The target was a metalloregulator ArsR/SmtB family transcription factor from Streptomyces.

Target sequence: MDAQQTRAAVAVLKALADPTRFTVLWELGRGERPVGELAELAGVQVAAVSQHLARLRSAGLVVSRREGTRIYYRAAGDHVRALLEDAFLVAGAVADSPGARRRPGPDA

Starting antibody Fv, numbered sequentially along each chain: VH: QVQLVQSGAEVKKPGASVKVSCKASGYTLTDHTMHWVRQAPGQGLEWVGWIKPSVGATFYAQKFRGRVTMTRDTSISTAYMELSRLRSDDTAVYYCARGQSDSIFTMPVLDPWGRGTLVTVSS VL: QAVLTQPPSVSGAPGQRVTISCTGSSSKTIKGYPVHWYQQLPGTAPKLLIYENNKRPSGVPDRFSGSKSGTSASLAITGLQAEDEADYYCQSAVGFGVELVFGGGTQLTVL

A model of the two together, with the target as the first chain:
């Protein structure tokens, strides 16, 4: 992996390094949504969601389309959903540390 | 034919633990999440949590965290739910139910359900 | 407070139409996530009846239908039959779609 590929990968991770932005992208992994709905689901104002969507779009993580007066967003592809799922699962494994639980892994 | 076959009824005393099994047939266990749902006598349905059998990752409803453990044994296509420190209000039928896919992004719809396992907690 | 509210009971005569409502306590449930419906006949496990708001799995008669508007969903049963006497549950999601929630259930009586 060359330096440009490394910078691009890091930029993707930086775009996700915000609880609200992660939440917004997570909900887009479930399907296409208008901005107003995303604001309600994430519990923030529409202006804040629009700023987060702009950063996600700049990182190539979401795409949009216009339908009449509404703009709909979606996750850019299946690889974005896979990334989000792995982040969620890794976080869950960390929360289940050896002192509290056995690690997820081989069959019980 | 997709089937979920659950272990038999259990009677437990307060403070004990119970482990309910759910054997899957007619599909590959690791291709779908498995959910556990309970129903106290005369009451509604209450979601307990899910397991992703492919990797063993779990997610529990807040009410049960610290008392429930979900596991699986892929070699015998079986999922398990263990509930510890039982109380009388844990008396319920415990169902396993198959999720739509292995993805936690697929909107959770449950089909099919096991027949349920009655767990009675009495002193 | 219940996240999904259903009427505790509804009734109808054979051949009539009944509806069962499912109302979310916030826009973070029904408005943002699909609603599924389950039928539970006495003494049996729940069975999937309607999924993704309005879709019927194979084997479910078309007299069962679902709809969703805003923060409310509805199950309609037309041509009511004696064997429809059961408990009916709506289900949606919370916690960014990774947690399931059920309505309290509705007991349908066929008079």
């Amino acid at each position: 992996m060359d330096a440009q590929q490394t910078r691009a990968a890091v930029a993707v991770l930086k775009a996700l390094a915000d609880p609200t932005r992660f939440t917004v992208l997570w909900e887009l992994g479930r399907g296409e949504r208008p901005v107003g709905e995303l604001a309600e689901l994430a519990g923030v104002q529409v202006a804040a969601v629009s700023q987060h969507l702009a950063r996600l779009r700049s990182a190539g993580l979401v795409v949009s389309r216009r339908e009449g007066t509404r703009i709909y967003y979606r996750a850019a592809g299946d690889h974005v959903r896979a990334l989000l799922e792995d982040a969620f699962l890794v976080a869950g494994a960390v929360a289940d540390s050896p002192g509290a639980r056995r690690r997820p892994g081989p069959d019980a | 034919q997709v089937q979920l076959v659950q272990s038999g009824a259990e009677v437990k005393k307060p403070g004990a633990s119970v482990k309910v099994s759910c054997k899957a047939s007619g599909y590959t266990l690791t291709d779908h999440t498995m959910h556990w749902v309970r129903q106290a006598p005369g009451q509604g349905l209450e979601w307990v949590g899910w397991i992703k059998p492919s990797v063993g990752a779990t997610f529990y409803a807040q009410k049960f965290r610290g008392r429930v453990t979900m596991t699986r044994d892929t070699s015998i296509s079986t999922a398990y739910m263990e509930l510890s420190r039982l109380r009388s209000d844990d008396t319920a039928v415990y169902y396993c139910a198959r999720g739509q896919s292995d993805s936690i992004f697929t909107m959770p719809v449950l089909d099919p359900w096991g027949r349920g396992t009655l767990v009675t907690v009495s002193s | 407070q219940a996240v999904l509210t259903q009427p505790p009971s509804v009734s109808g005569a054979p051949g009539q139409r009944v509806t069962i409502s499912c109302t979310g306590s916030s826009s973070k449930t029904i408005k943002g996530y699909p609603v599924h419906w389950y039928q539970q006949l006495p003494g049996t496990a729940p069975k999937l009846l309607i999924y993704e708001n309005n879709k019927r799995p194979s084997g479910v008669p078309d007299r069962f239908s679902g709809s969703k508007s805003g923060t409310s969903a509805s199950l309609a049963i037309t041509g009511l039959q004696a064997e429809d006497e059961a408990d009916y549950y709506c289900q949606s999601a919370v916690g960014f779609g990774v947690e399931l929630v059920f309505g309290g259930g509705t007991q349908l009586t066929v008079l």

All structures and effects on binding below are computed estimates, presumably reasonable, and none was measured.

## Step 1: light G32F

Light Gly32 made only a backbone hydrogen bond to target Arg33. With G32F the modelled interface improved, and the variant became the running best. Phenylalanine kept that bond and lay against target Glu37, Glu40 and Leu41, probably covering helix surface that glycine left open.

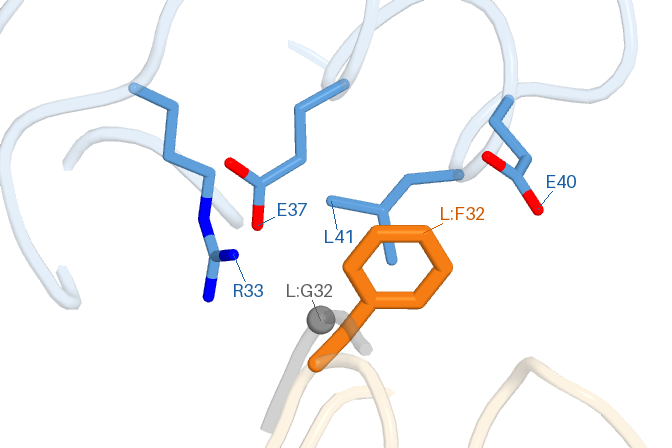
Light G32F with target Arg33, Glu37, Glu40 and Leu41 (old side chain gray, new one orange, target residues blue). In every panel, a dashed line is a polar contact in that particular model; some don't hold up in repeat predictions, and the text doesn't count them.

## Step 2: heavy I104L and P108D, light F96M

Heavy Ile104 touched target Trp26, Glu85 and Phe88, with a backbone bond to Arg30, while heavy Pro108 had no stable contact. Light Phe96 touched target Thr23 and made backbone bonds to Trp26 and Arg30. The predicted effect of the three swaps was positive, and all were carried forward.

Heavy Asp108 formed a salt bridge with target Arg30. Heavy Leu104 met target Glu85 and Phe88, with a backbone bond to the glutamate, which also gained a hydrogen bond from heavy Ser103. Light Met96 lay against target Thr23 and Trp26, keeping the backbone bond to the latter. The new charge pair plausibly helped, but no swap was tested alone.

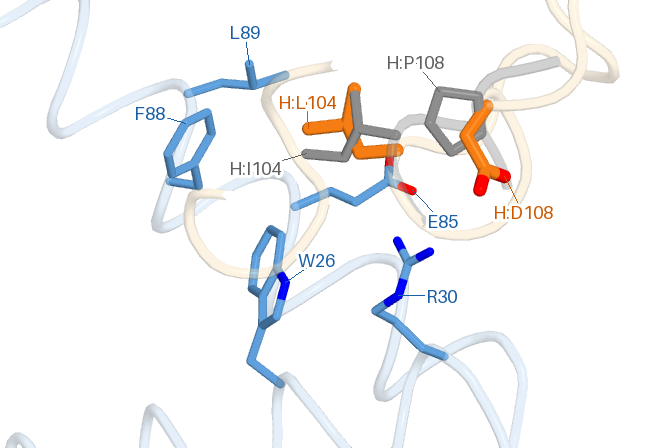
Heavy I104L and P108D with target Trp26, Arg30, Glu85, Phe88 and Leu89.

## Step 3: light A93V

Light Ala93 had no lasting contact with the target. A93V was computed to be favorable and joined the running best. Valine only grazed target Arg30, so the contacts did not explain the gain, although the extra bulk may have steadied CDR-L3.

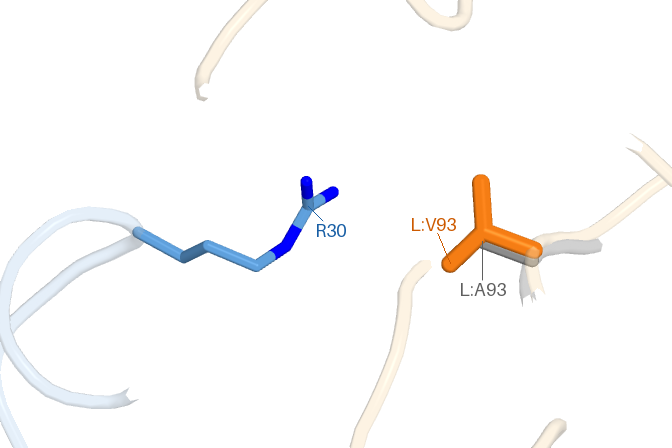
Light A93V with target Arg30.

## Step 4: heavy L104F

Heavy Leu104 rested against target Glu85 and Phe88. The modelled interface deteriorated with L104F, and leucine stayed. The ring additionally reached target Trp26 and Leu89, but heavy Lys52 lost its salt bridge to target Glu85, and heavy Ala57 lost touch with target Leu89. The larger residue may have crowded its CDR-H2 neighbors.

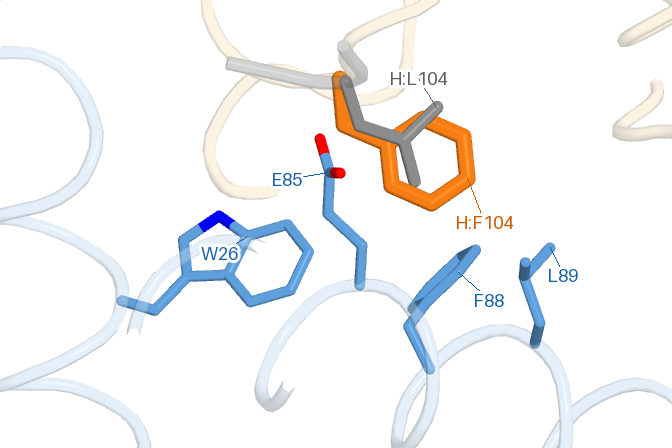
Heavy L104F with target Trp26, Glu85, Phe88 and Leu89.

## Step 5: heavy T33Y

Heavy Thr33, in CDR-H1, made no consistent target contact. T33Y had a positive predicted effect and was kept. Tyrosine hydrogen-bonded to target Glu85, presumably spanning a gap too wide for threonine. Among nearby changes, heavy Ser103 gave up its bond to that glutamate, heavy Trp50 replaced Lys52 against target Leu89, and heavy Leu104 reached target Trp26.

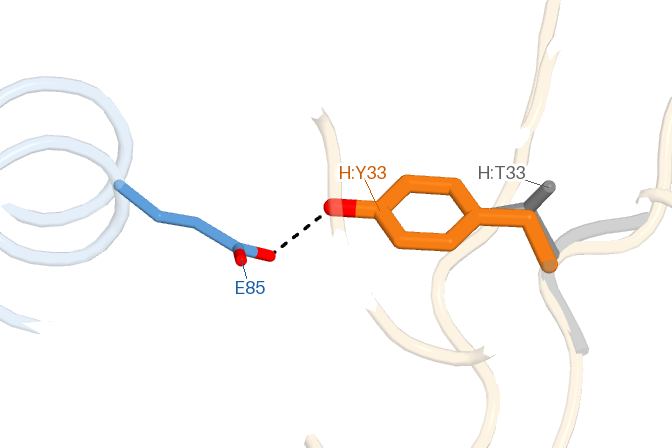
Heavy T33Y with target Glu85.

## Step 6: heavy A57V, F59S and D108E

Heavy Ala57 touched target Leu89, heavy Phe59 touched target Phe88, and heavy Asp108 paired with target Arg30. Together the swaps were computed to be unfavorable, and none was retained. Heavy Val57 and Glu108 preserved their predecessors' contacts, whereas heavy Ser59 lost target Phe88. Removing that aromatic contact was a likely cost, though it could not be separated from the other swaps.

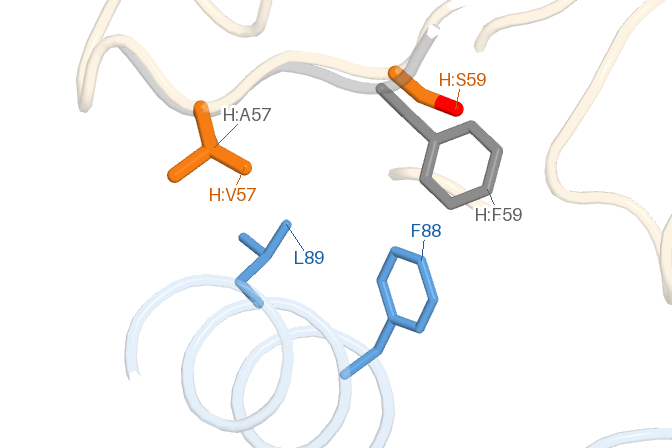
Heavy A57V and F59S with target Phe88 and Leu89.

## Step 7: light V98I

Light Val98 sat against target Phe88. V98I left the modelled interface about as good as before, so the running best kept valine. Isoleucine also reached target Trp26, a gain perhaps offset by heavy Trp50 losing target Leu89 and light Gly97 losing its backbone bond to target Arg30.

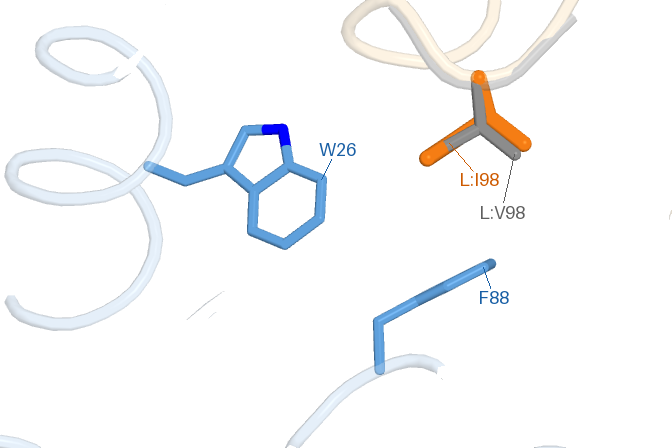
Light V98I with target Trp26 and Phe88.

## Step 8: light F32I

Light Phe32 covered target Glu37, Glu40 and Leu41. The predicted effect of F32I was negative, and the swap was dropped. Isoleucine no longer reached target Glu40, and light Lys28 lost its hydrogen bond to the backbone of target Leu41. A branched side chain probably fitted this surface less well than a flat ring.

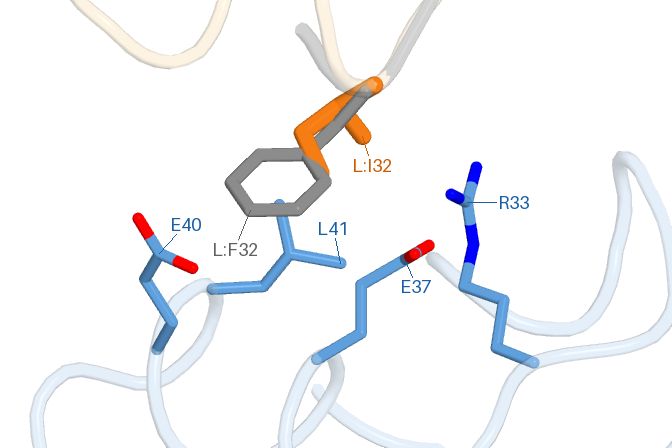
Light F32I with target Arg33, Glu37, Glu40 and Leu41.

## Step 9: heavy Y33D

Heavy Tyr33 was hydrogen-bonded to target Glu85. Under Y33D the modelled interface deteriorated, so tyrosine remained. Aspartate found no stable partner, and the salt bridge from heavy Lys52 to target Glu85 disappeared. The short acid may have repelled the glutamate or competed for the lysine.

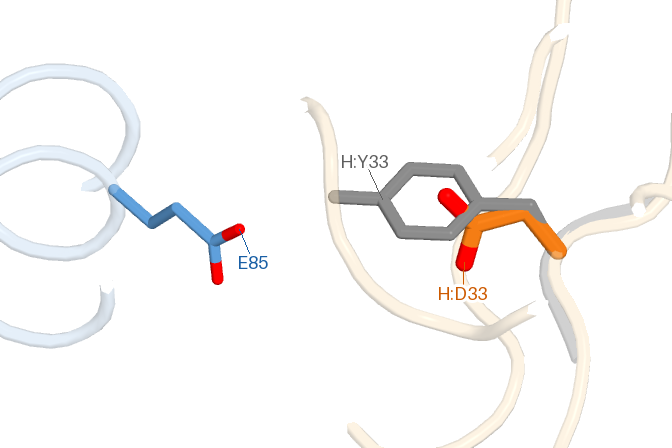
Heavy Y33D with target Glu85.

## Step 10: light F32R

F32R replaced the light-chain ring lying on target Glu37, Glu40 and Leu41. It was computed to be unfavorable and was not kept. Arginine retained target Leu41 and the backbone bond to Arg33 but paired with neither glutamate, and light Lys28 again lost its hydrogen bond. A complementary charge apparently could not substitute for the ring's fit.

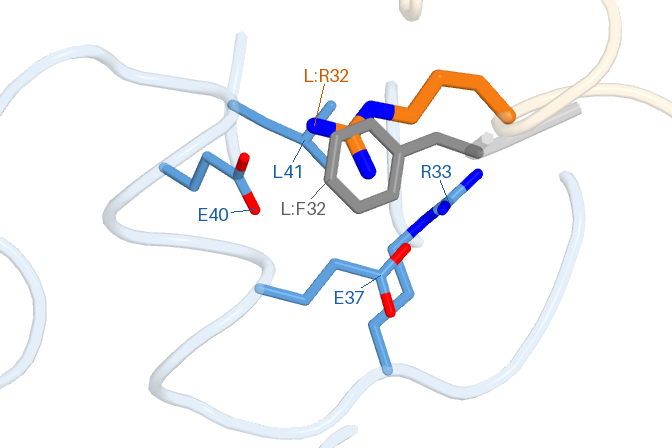
Light F32R with target Arg33, Glu37, Glu40 and Leu41.

## Step 11: heavy F105N

Heavy Phe105, in CDR-H3, nestled among target Trp26, Gly29, Arg30, Arg81 and Leu84. The modelled interface deteriorated sharply with F105N, leaving the running best unchanged. Asparagine hydrogen-bonded to the backbone of target Gly29 and still met Arg30 and Arg81, but lost Trp26 and Leu84. A small amide probably could not replace the nonpolar surface that the ring buried between these helices.

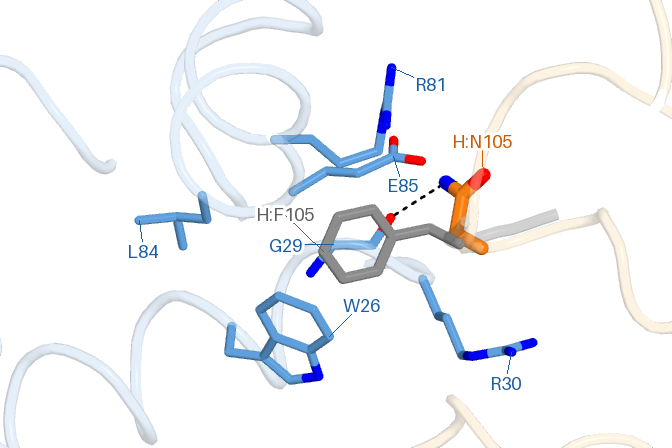
Heavy F105N with target Trp26, Gly29, Arg30, Arg81, Leu84 and Glu85.

## Step 12: heavy L104I, light K31G and F32G

Heavy Leu104 touched target Trp26, Glu85 and Phe88. Light Lys31 formed a salt bridge with target Glu40, and light Phe32 covered target Glu37, Glu40 and Leu41. The combined predicted effect was roughly neutral, and the running best stood.

Heavy Ile104 reproduced leucine's contacts, while the light-chain glycines gave up the salt bridge and the ring's packing. The contacts did not explain why this cost so little, given step 1. The swaps may have compensated for one another.

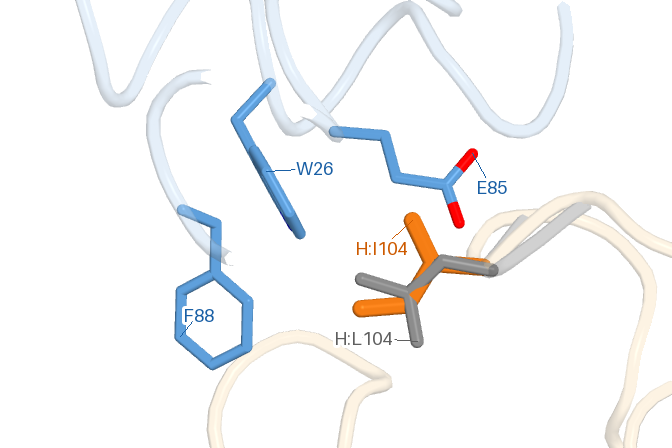
Heavy L104I with target Trp26, Glu85 and Phe88.

## Step 13: heavy F105S and D108T, light I30V

Heavy Phe105 occupied the site around target Trp26 and Leu84, heavy Asp108 paired with target Arg30, and light Ile30 had no persistent target contact. The set was computed to be strongly unfavorable and was discarded. Heavy Ser105 touched only target Arg30, and neither heavy Thr108 nor light Val30 held a contact. Target Glu85 also lost its bonds to heavy Tyr33 and Lys52. Loss of the ring probably contributed, as in step 11, but its share was not isolated.

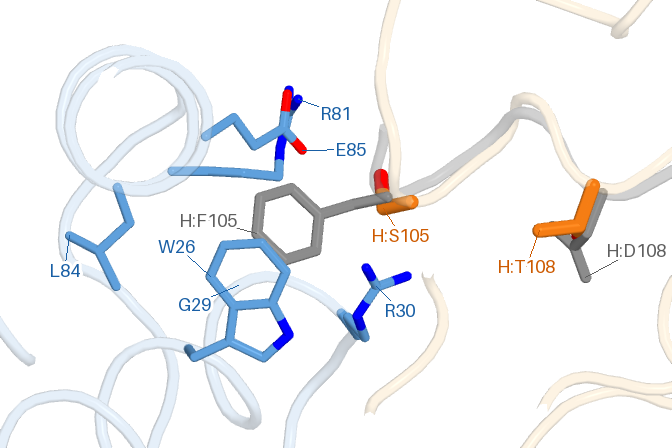
Heavy F105S and D108T with target Trp26, Gly29, Arg30, Arg81, Leu84 and Glu85.

## Step 14: light F32Y

Light Phe32 lay across target Glu37, Glu40 and Leu41. F32Y made little computed difference, and phenylalanine was retained. Tyrosine preserved those contacts and added a hydrogen bond to target Glu40, while light Lys28 lost its bond to target Leu41. The shared ring seemed to matter more than the hydroxyl.

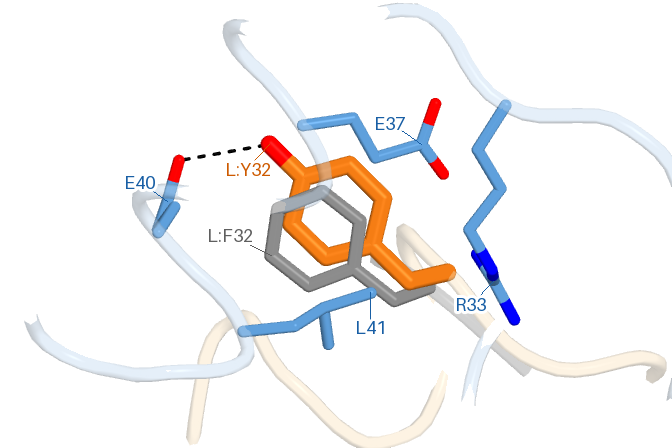
Light F32Y with target Arg33, Glu37, Glu40 and Leu41.

## Step 15: light Y33K

Light Tyr33 hydrogen-bonded to target Glu27 and leaned on Arg30. Y33K had a negative predicted effect and was set aside. Lysine formed a salt bridge with target Glu27 but lost Arg30, while light Met96 lost target Thr23 and light Lys28 its hydrogen bond. Tyrosine probably suited the site by supplying both a polar tip and a broad face.

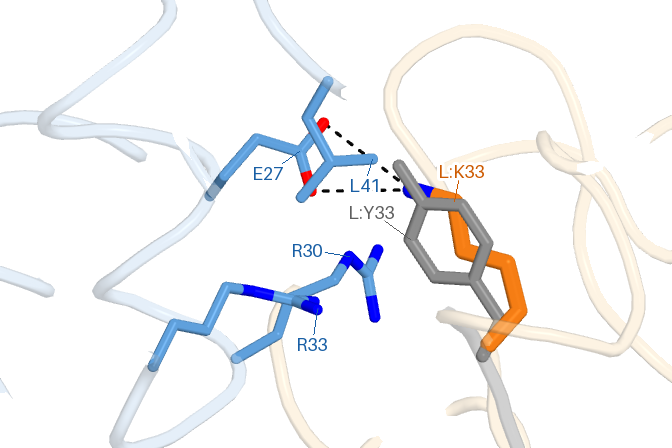
Light Y33K with target Glu27, Arg30, Arg33 and Leu41.

## Step 16: heavy L104N and F105Y, light V98K

Heavy Leu104 and Phe105 together covered a patch including target Trp26, Leu84, Glu85 and Phe88, and light Val98 touched target Phe88. With these swaps the modelled interface deteriorated greatly, and none was adopted.

The antibody moved on the target. Heavy Asn104 merely brushed target Arg30, heavy Tyr105 lay on target Arg30 and Gly31, and light Lys98 met target Trp26 and Phe88. Heavy Trp50 left target Phe88 and Leu89 for Trp26. Added polarity in a largely nonpolar patch may have caused the movement, but no single swap could be blamed.

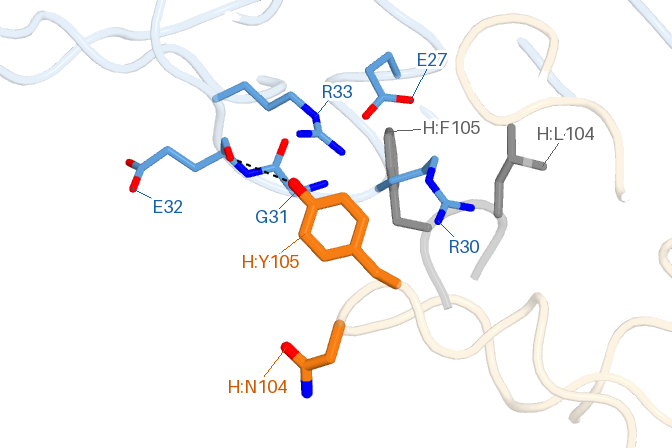
Heavy F105Y and L104N with target Glu27, Arg30, Gly31, Glu32 and Arg33, the old binder overlaid on the new pose.

## Final design

The best design overall was the running best after step 5, carrying heavy T33Y, I104L and P108D and light G32F, A93V and F96M. Its modelled interface was greatly improved over the start and was predicted with confidence.

Final sequence: VH: QVQLVQSGAEVKKPGASVKVSCKASGYTLTDHYMHWVRQAPGQGLEWVGWIKPSVGATFYAQKFRGRVTMTRDTSISTAYMELSRLRSDDTAVYYCARGQSDSLFTMDVLDPWGRGTLVTVSS VL: QAVLTQPPSVSGAPGQRVTISCTGSSSKTIKFYPVHWYQQLPGTAPKLLIYENNKRPSGVPDRFSGSKSGTSASLAITGLQAEDEADYYCQSVVGMGVELVFGGGTQLTVL

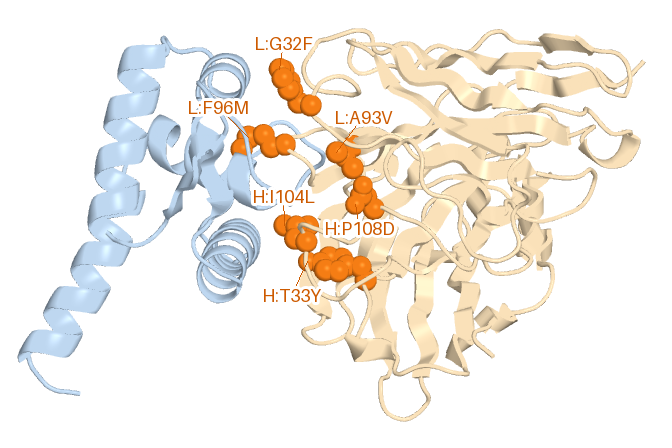
The final complex, with the target pale blue, the binder pale orange and side chains that differ from the start as orange spheres.

## What the predictions favored

The predictions favored nonpolar cover over target Trp26, Leu84, Phe88 and Leu89. The clearest preference was for phenylalanine at heavy 105, beside an aliphatic residue such as leucine at heavy 104. Heavy Trp50, Ala57 and Phe59 and light Met96 and Val98 completed this cover.

Around it, the favored design met target Glu85 with heavy Tyr33 and Lys52, target Arg30 with an acid at heavy 108, and target Glu27 with light Tyr33. Valine was preferred to alanine at light 93. Among single swaps at light 32, phenylalanine or tyrosine fared best, although glycine was tolerated in one combination.

The predictions disfavored a small polar residue at heavy 105 and added polarity across the central patch most strongly. They also disfavored phenylalanine at heavy 104, aspartate at heavy 33, isoleucine or arginine at light 32, and lysine at light 33. An extra contact or salt bridge often brought no predicted benefit when it displaced existing interactions.